Researcher: The target is an SCP domain-containing protein from a teleost fish, possibly a single domain of it: MAGASFEQEFLDTHNAYRRKHGTPELTLSRDLCNSAQEWADHLVAINTMQHSNTNNGENLYYTWSSAPNTLTGKEAVDNWYSEMKDYNFSKPGFTSNTSHFTQVVWKESTEVGVGLGINGETVFVVGQYNPAGNMNMEGYFINNVLPEGGGEKNTSGSDTSSQPPRSEATCTVL

The starting binder is a nanobody, numbered sequentially rather than by an antibody scheme: EVQLVESGGGLVQAGGSLRLSCVASGISLRSNPLAWYRQPPGNERDWVATIQGDRTRYADSVKGRFTVSRDNAKNTLYLQMNSLEPEDTATYYCWDPNHLIWGQGTLVTVSS

Here is the predicted structure of the unmutated complex.
């Protein structure tokens, strides 16, 4: 069962990566945490990985740990984000080996929740997102998966400022 | 894309040995857990073995007879099967739990 420290680490790690891509921060949703935890408990019961039947966006993480109680909320997010090394920003789209990364940074997702299931040394982490990312329709990946620094230009461009100072002579005198 | 391609299946007599291979692409075996499953004719897929890093785990039915290993340079997972029994007859699949990707499978038939 995910504790508050684990949930906060999970959220903070997402938001650190999202800031690198200029995407707005996620907020933690108790409803998504409850949904993700229910699914993590199910994965423990069946002892295998599969996606839930929800309409939420979803990232899953499977690992072993000799000390599962020391697992941080950061670890799964780091693993998901590491898929960026394989993402082709010049050919945006869905591929199975980059889909965790694209969900982590998906611009239109606003909420996230996390569940944690442990069976002996086996660990399941379930991340759920609303609105769901990885929508594979024309324009969705280019608009939602920004390159690093991609949001730097979203500052308000409202330059109603006065005239620029006139300090340059237009002719060289020579 | 993640892809897993199994090979090395075939017909073998009881008591024999066989080595299966699973070539992975799109992921690194160094850090990613991978598993072997098998599906006996007319049955569901059963877990056989899992490797993560240097750690391995085996189903009770194969302990002491099967060994999983990897070659990181070839990005290939192996299953060495010794002392084969007719009950080991199945299609053997490689599984990536983090990407939810199965290989196509390779058939092993153990004759009595």
């Amino acid at each position: 069962m995910a504790g508050a420290s684990f949930e906060q680490e999970f959220l903070d790690t997402h938001n650190a990566y999202r800031r690198k891509h200029g995407t707005p921060e996620l907020t933690l949703s108790r409803d998504l945490c409850n949904s993700a935890q229910e699914w993590a408990d199910h994965l423990v019961a069946i002892n295998t990985m599969q996606h839930s039947n929800t309409n939420n966006g979803e990232n899953l993480y499977y690992t072993w740990s000799s000390a599962p109680n020391t697992l941080t909320g950061k670890e799964a997010v780091d693993n998901w984000y590491s898929e960026m090394k394989d993402y082709n920003f010049s050919k945006p789209g869905f591929t199975s080996n980059t889909s965790h990364f694209t969900q982590v940074v998906w611009k239109e997702s606003t909420e996230v929740g996390v569940g944690l299931g442990i069976n002996g040394e086996t660990v399941f982490v379930v991340g759920q997102y609303n609105p769901a990312g990885n929508m594979n329709m024309e324009g969705y990946f280019i608009n939602n998966v920004l390159p690093e620094g991609g949001g730097e230009k979203n500052t308000s461009g409202s330059d109603t400022s006065s005239q620029p100072p006139r300090s340059e002579a237009t002719c060289t005198v020579l | 894309e993640v892809q897993l391609v199994e090979s090395g299946g075939g017909l073998v007599q009881a008591g024999g040995s066989l080595r299966l291979s699973c070539v992975a692409s799109g992921i690194s075996l160094r850090s990613n857990p991978l598993a072997w499953y098998r599906q006996p004719p007319g049955n569901e897929r059963d877990w056989v073995a899992t490797i993560q890093g240097d750690r391995t785990r085996y189903a009770d039915s194969v302990k002491g007879r099967f060994t999983v290993s990897r070659d990181n340079a070839k990005n290939t997972l192996y299953l060495q099967m010794n002392s084969l029994e007719p009950e080991d007859t199945a299609t053997y699949y490689c599984w990536d739990p983090n990407h939810l990707i199965w290989g196509q499978g390779t058939l092993v038939t153990v004759s009595s």

Where is the site?

Modeller: It centres on the target's strand from Leu60 to Trp64, along with Met49, His51, Glu83, Ser96, Asn97, His100, Glu121 and Thr122. All the structures are computer-generated, and every effect on binding is predicted from them rather than measured.

Researcher: What does Gly26Ala do in the binder's CDR1?

Modeller: It is predicted to be tolerated, with no real change. Gly26 only grazes the target's Asp86 and Asn97, while alanine rests against Asn97 and forms a backbone hydrogen bond to it. That brings no clear benefit, so the starting sequence remains the working design.

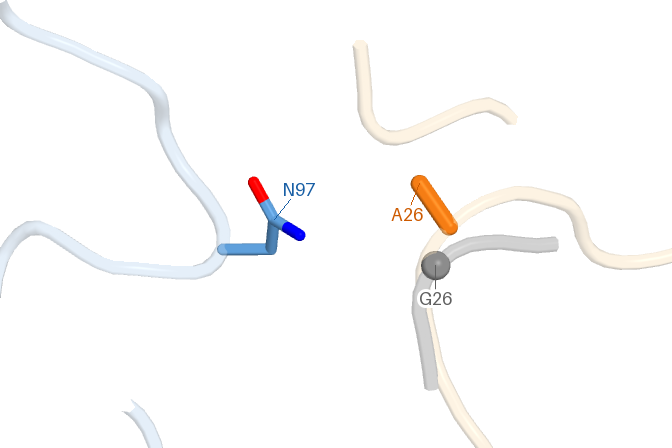
Gly26Ala beside the target's Asn97, with the old residue gray, the new one orange and target residues blue. Only one of the repeated predictions is pictured each time, with dashes for its possible hydrogen bonds; the text counts only contacts that most of the models share.

Researcher: And Pro97Ala, in CDR3?

Modeller: That mutant is predicted to bind much more weakly. Proline lies against the target's Met49 and Tyr62, but alanine reaches only Tyr62, and the binder's Asn98 stops packing against that ring. New contacts elsewhere do not compensate, suggesting that this hydrophobic patch needs more filling than a methyl group provides.

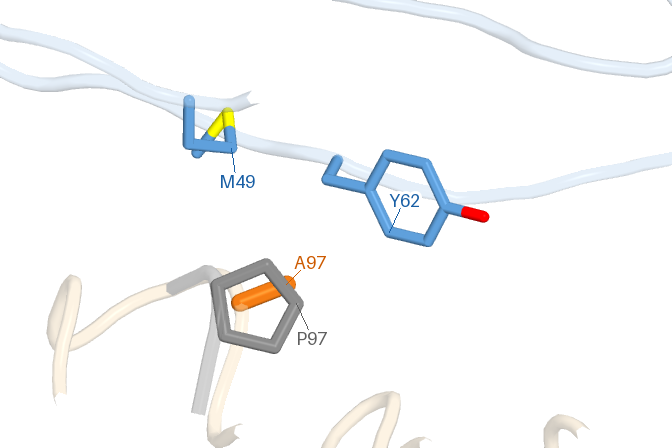
Pro97Ala with the target's Met49 and Tyr62.

Researcher: What about Thr50Ile in CDR2 together with Pro97Asn?

Modeller: By the model, this mutant is far less likely to bind. Thr50 originally touches the target's Trp64, and Pro97 its Met49 and Tyr62, but the mutant cannot be placed reliably. A polar amide may suit the hydrophobic patch poorly, though either mutation could be responsible.

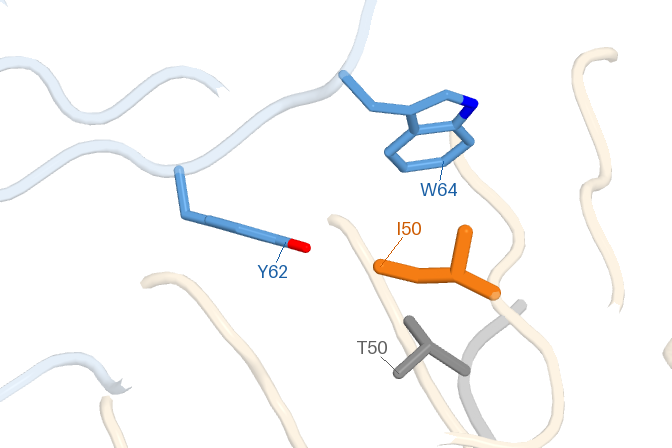
Thr50Ile with the target's Tyr62 and Trp64.

Researcher: How do Arg55Pro and Arg57Lys fare in CDR2?

Modeller: Together they are predicted to be severely damaging. Both arginines lean on the target's Trp64, with Arg55 forming a salt bridge to Glu121 and Arg57 a hydrogen bond to Thr122. No dependable complex emerges for the mutant. Proline might distort the loop and lysine might lack reach, but their effects cannot be separated here.

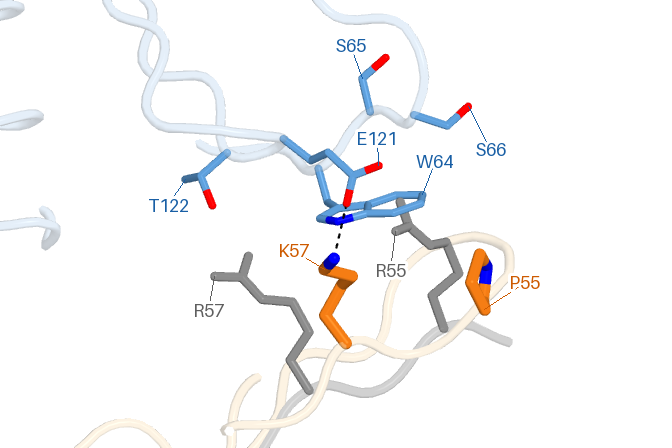
Arg55Pro and Arg57Lys with the target's Trp64, Glu121 and Thr122.

Researcher: What about Asn32Leu in CDR1 with Gly53Asp in CDR2?

Modeller: This mutant is predicted to bind more tightly and becomes the working design. Neither original residue holds a stable contact. Leu32 now settles against the target's Tyr61, while Asp53 still has no steady partner. The binder's Ile27 and Pro33 gain packing, although Glu1 and Val2 lose hydrogen bonds to the target's Ser96. Leucine against an aromatic ring is a plausible benefit, but the credit belongs to the pair.

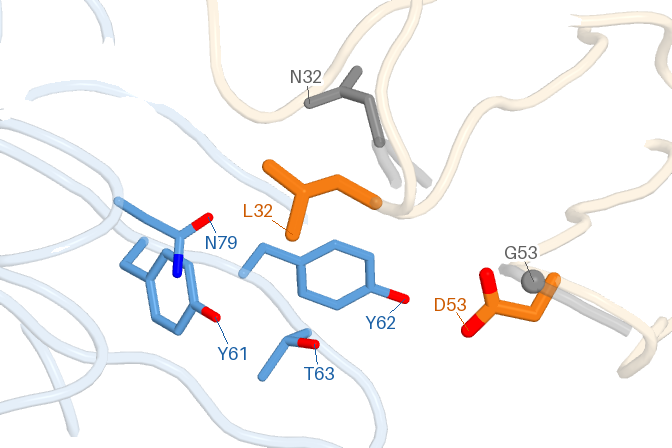
Asn32Leu and Gly53Asp with the target's Tyr61, Tyr62, Thr63 and Asn79.

Researcher: And Gln52Arg in CDR2 with Asn98Gly in CDR3?

Modeller: Predicted binding is far weaker. Gln52 hydrogen-bonds to the target's Thr63 and the backbone of Trp64, and Asn98 to the backbone of Tyr62. The mutant's placement is too uncertain to interpret. Amides suit an exposed strand backbone, so losing both may remove important anchors.

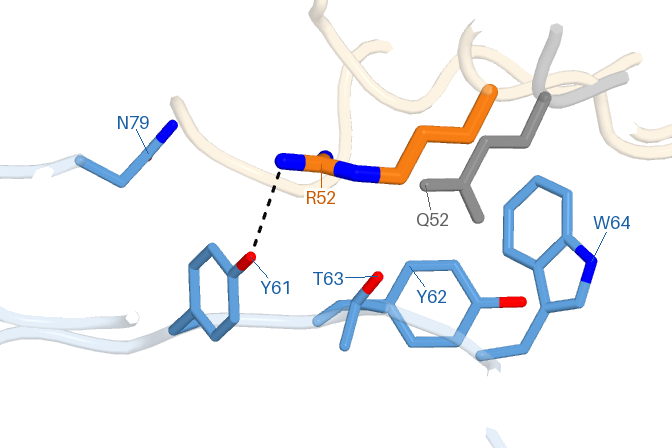
Gln52Arg with the target's Tyr61 to Trp64 and Asn79.

Researcher: What happens with Ser31His in CDR1 plus Arg57Lys?

Modeller: The model makes this mutant less likely to bind. Neither residue at position 31 engages the target steadily. In the working design, Arg57 touches the target's Trp64 and forms a salt bridge with Glu121, whereas lysine keeps only the Trp64 contact. Positive charge alone may be insufficient, though His31 could also contribute.

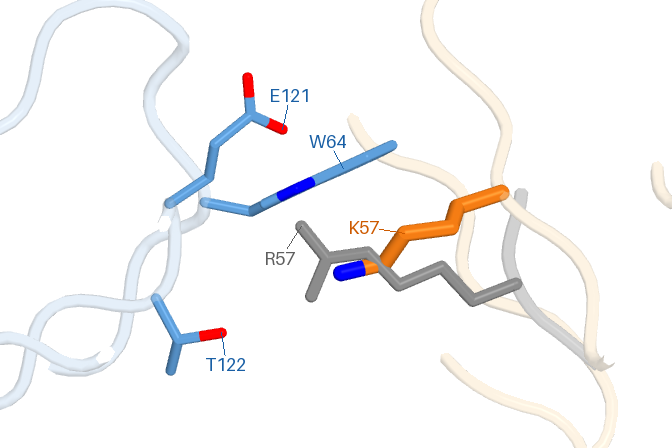
Arg57Lys with the target's Trp64, Glu121 and Thr122.

Researcher: How about Ile27Leu and Leu32Phe, both in CDR1?

Modeller: They are predicted to be highly damaging together. Position 27 nearly loses touch with the target's Asn97, and position 32 moves from Tyr61 to Asn79. The binder's Arg55 also loses its salt bridge, and Pro97 its contact with the target's Met49. The altered shapes seem to shift the binder as a whole.

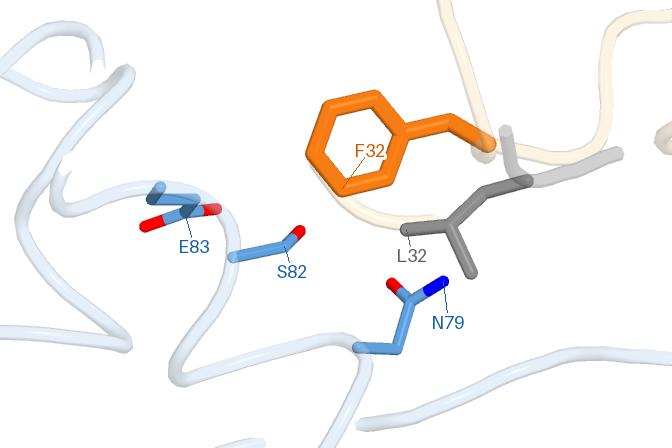
Leu32Phe with the target's Asn79, Ser82 and Glu83, the old binder superimposed on the new pose.

Researcher: What does Trp95Phe do in CDR3?

Modeller: Predicted binding is essentially unchanged, and Trp95 stays. Either ring only brushes the target's Thr48 and Met49, which may explain why the smaller one serves equally well.

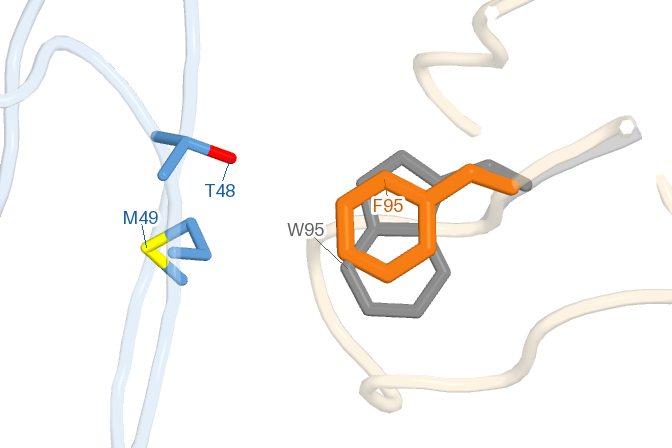
Trp95Phe with the target's Thr48 and Met49.

Researcher: And Pro97Ile?

Modeller: It is predicted to be advantageous and joins the working design. Isoleucine meets the same target residues as proline, Met49 and Tyr62. The binder also gains packing from Trp95 to Met49, Gln52 to Thr63 and Ile101 to Ser96, while Pro33 leaves Thr63. Given the alanine result, a larger nonpolar side chain probably fills this patch better.

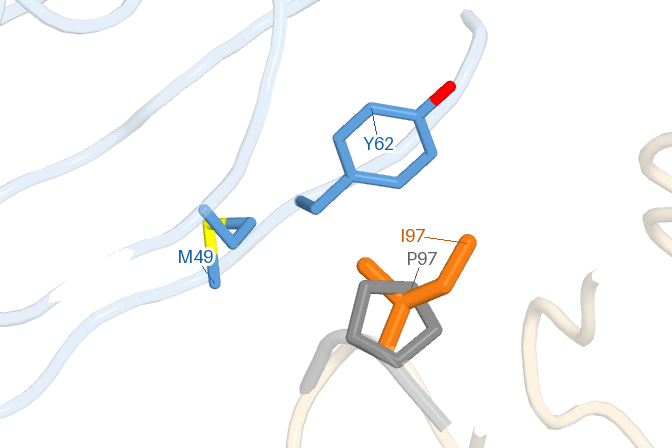
Pro97Ile with the target's Met49 and Tyr62.

Researcher: What comes of Arg57Met?

Modeller: The mutant is predicted to bind more weakly. Methionine preserves the contact with the target's Trp64 but gives up arginine's salt bridge to Glu121 and hydrogen bond to Thr122. It apparently replaces the hydrocarbon stem without replacing the charged tip.

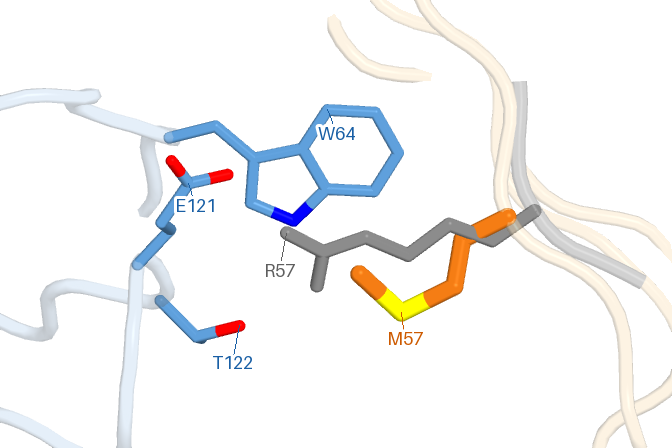
Arg57Met with the target's Trp64, Glu121 and Thr122.

Researcher: And Arg55Lys?

Modeller: By the model, it is about as likely to bind, so Arg55 is kept. Lysine still lies against the target's Trp64 but loses the hydrogen bond to its backbone and the salt bridge to Glu121. Those bonds seem dispensable, perhaps because Arg57 also pairs with Glu121.

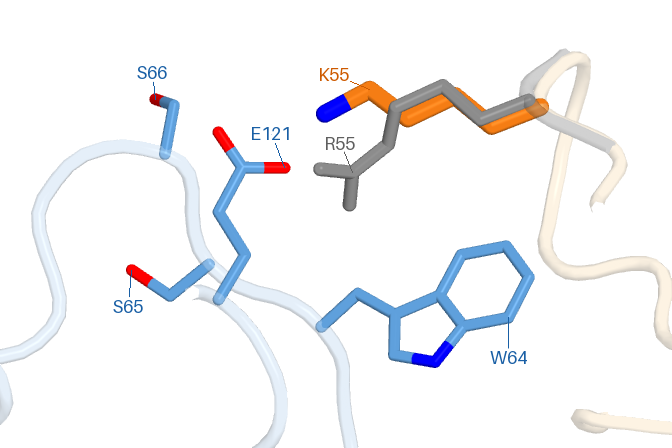
Arg55Lys with the target's Trp64, Ser65, Ser66 and Glu121.

Researcher: What about Gly26Tyr in CDR1 with Leu100Ala in CDR3?

Modeller: Much weaker binding is predicted. Tyr26 retains the backbone hydrogen bond that Gly26 now makes to the target's Asn97. Leu100 rests on the target's Met49 and His51, whereas alanine has no lasting contact. That points toward position 100, though the pair cannot establish it.

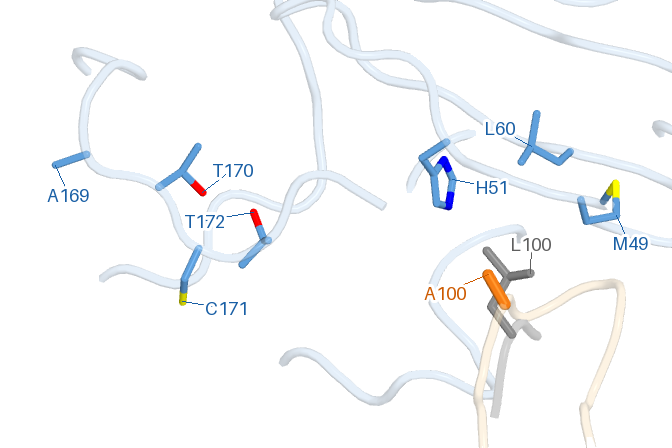
Leu100Ala with target residues including Met49, His51 and Leu60.

Researcher: And Leu100Ala alone?

Modeller: It is predicted to be severely damaging. The contacts with the target's Met49 and His51 disappear again, with no other contact changing. This mutation is therefore sufficient for a large predicted loss, probably because alanine is too short to cover that surface.

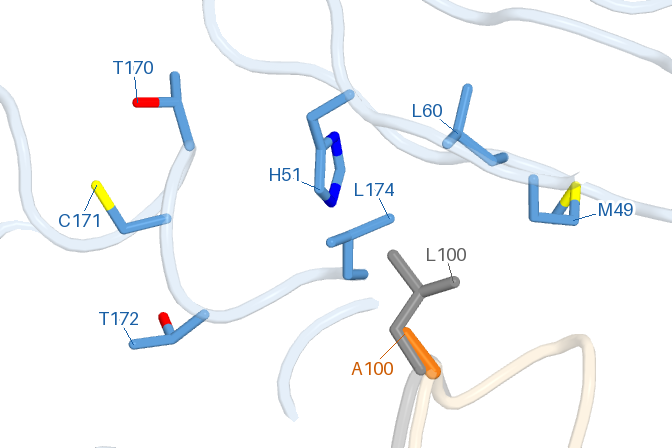
Leu100Ala with the target's Met49, His51, Leu60 and residues near its C-terminus.

Researcher: How does Arg57Ile fare?

Modeller: This mutant is less likely to bind, by the model. Like methionine, isoleucine touches the target's Trp64 but cannot reproduce arginine's bonds to Glu121 and Thr122. Again, hydrophobic contact alone appears insufficient.

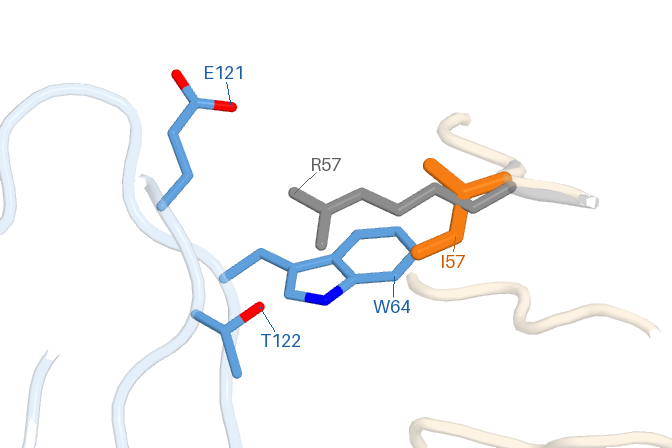
Arg57Ile with the target's Trp64, Glu121 and Thr122.

Researcher: And Arg57Phe?

Modeller: It is predicted to bind far more weakly. Phenylalanine lacks the groups that bond to the target's Glu121 and Thr122, and its rigid ring may fit poorly beside Trp64. Without a trustworthy pose, contacts cannot explain why it fares worse than methionine or isoleucine.

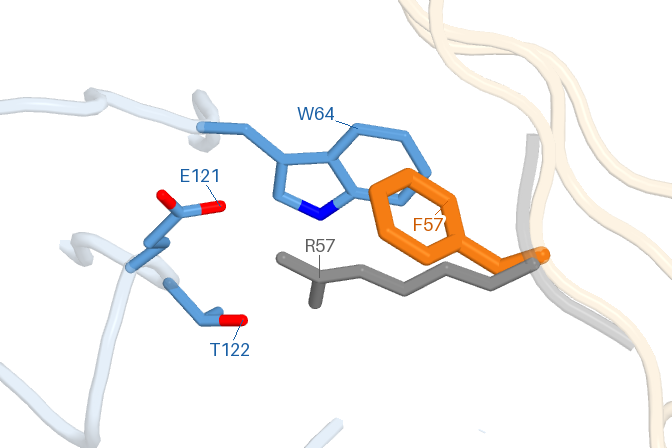
Arg57Phe with the target's Trp64, Glu121 and Thr122, the mutant superimposed on the earlier design's pose.

Researcher: Which design is best overall?

Modeller: The one carrying Asn32Leu, Gly53Asp and Pro97Ile: EVQLVESGGGLVQAGGSLRLSCVASGISLRSLPLAWYRQPPGNERDWVATIQDDRTRYADSVKGRFTVSRDNAKNTLYLQMNSLEPEDTATYYCWDINHLIWGQGTLVTVSS

By the model, it is far more likely to bind than the starting design, and its interface is predicted with confidence.

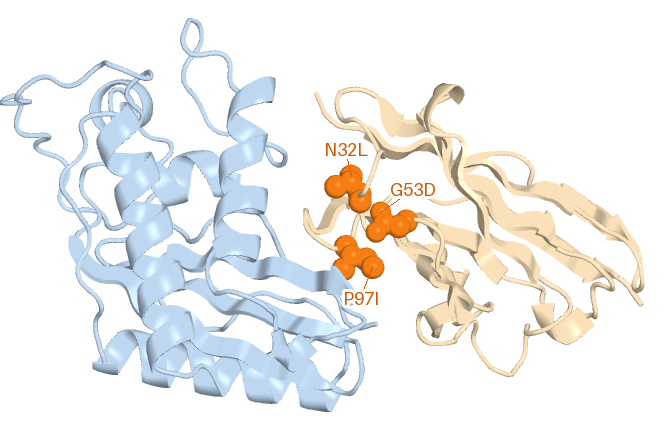
The whole final complex, with the target pale blue, the binder pale orange and side chains that differ from the start as orange spheres.

Researcher: So what does this target want from a binder?

Modeller: The predictions favor substantial aliphatic side chains in CDR3, with Ile97 against the target's Met49 and Tyr62, and Leu100 against Met49 and His51. In CDR2 they favor Arg57, which combines packing on the target's Trp64 with polar bonds to Glu121 and Thr122.

The binder's Gln52 and Asn98 amides appear to anchor the target's strand, though the evidence comes from changing both together. Leu32 and Asp53 are likewise favored only as a pair, and Leu32's contact with the target's Tyr61 does not persist in the final interface. There is some latitude at binder positions 26, 55 and 95, where alanine, lysine and phenylalanine respectively are tolerated.

The predictions disfavor alanine at 97 or 100, nonpolar replacements for Arg57, and the combination of Leu27 with Phe32. Lysine at 57 is also suspect, although it appears only alongside other mutations.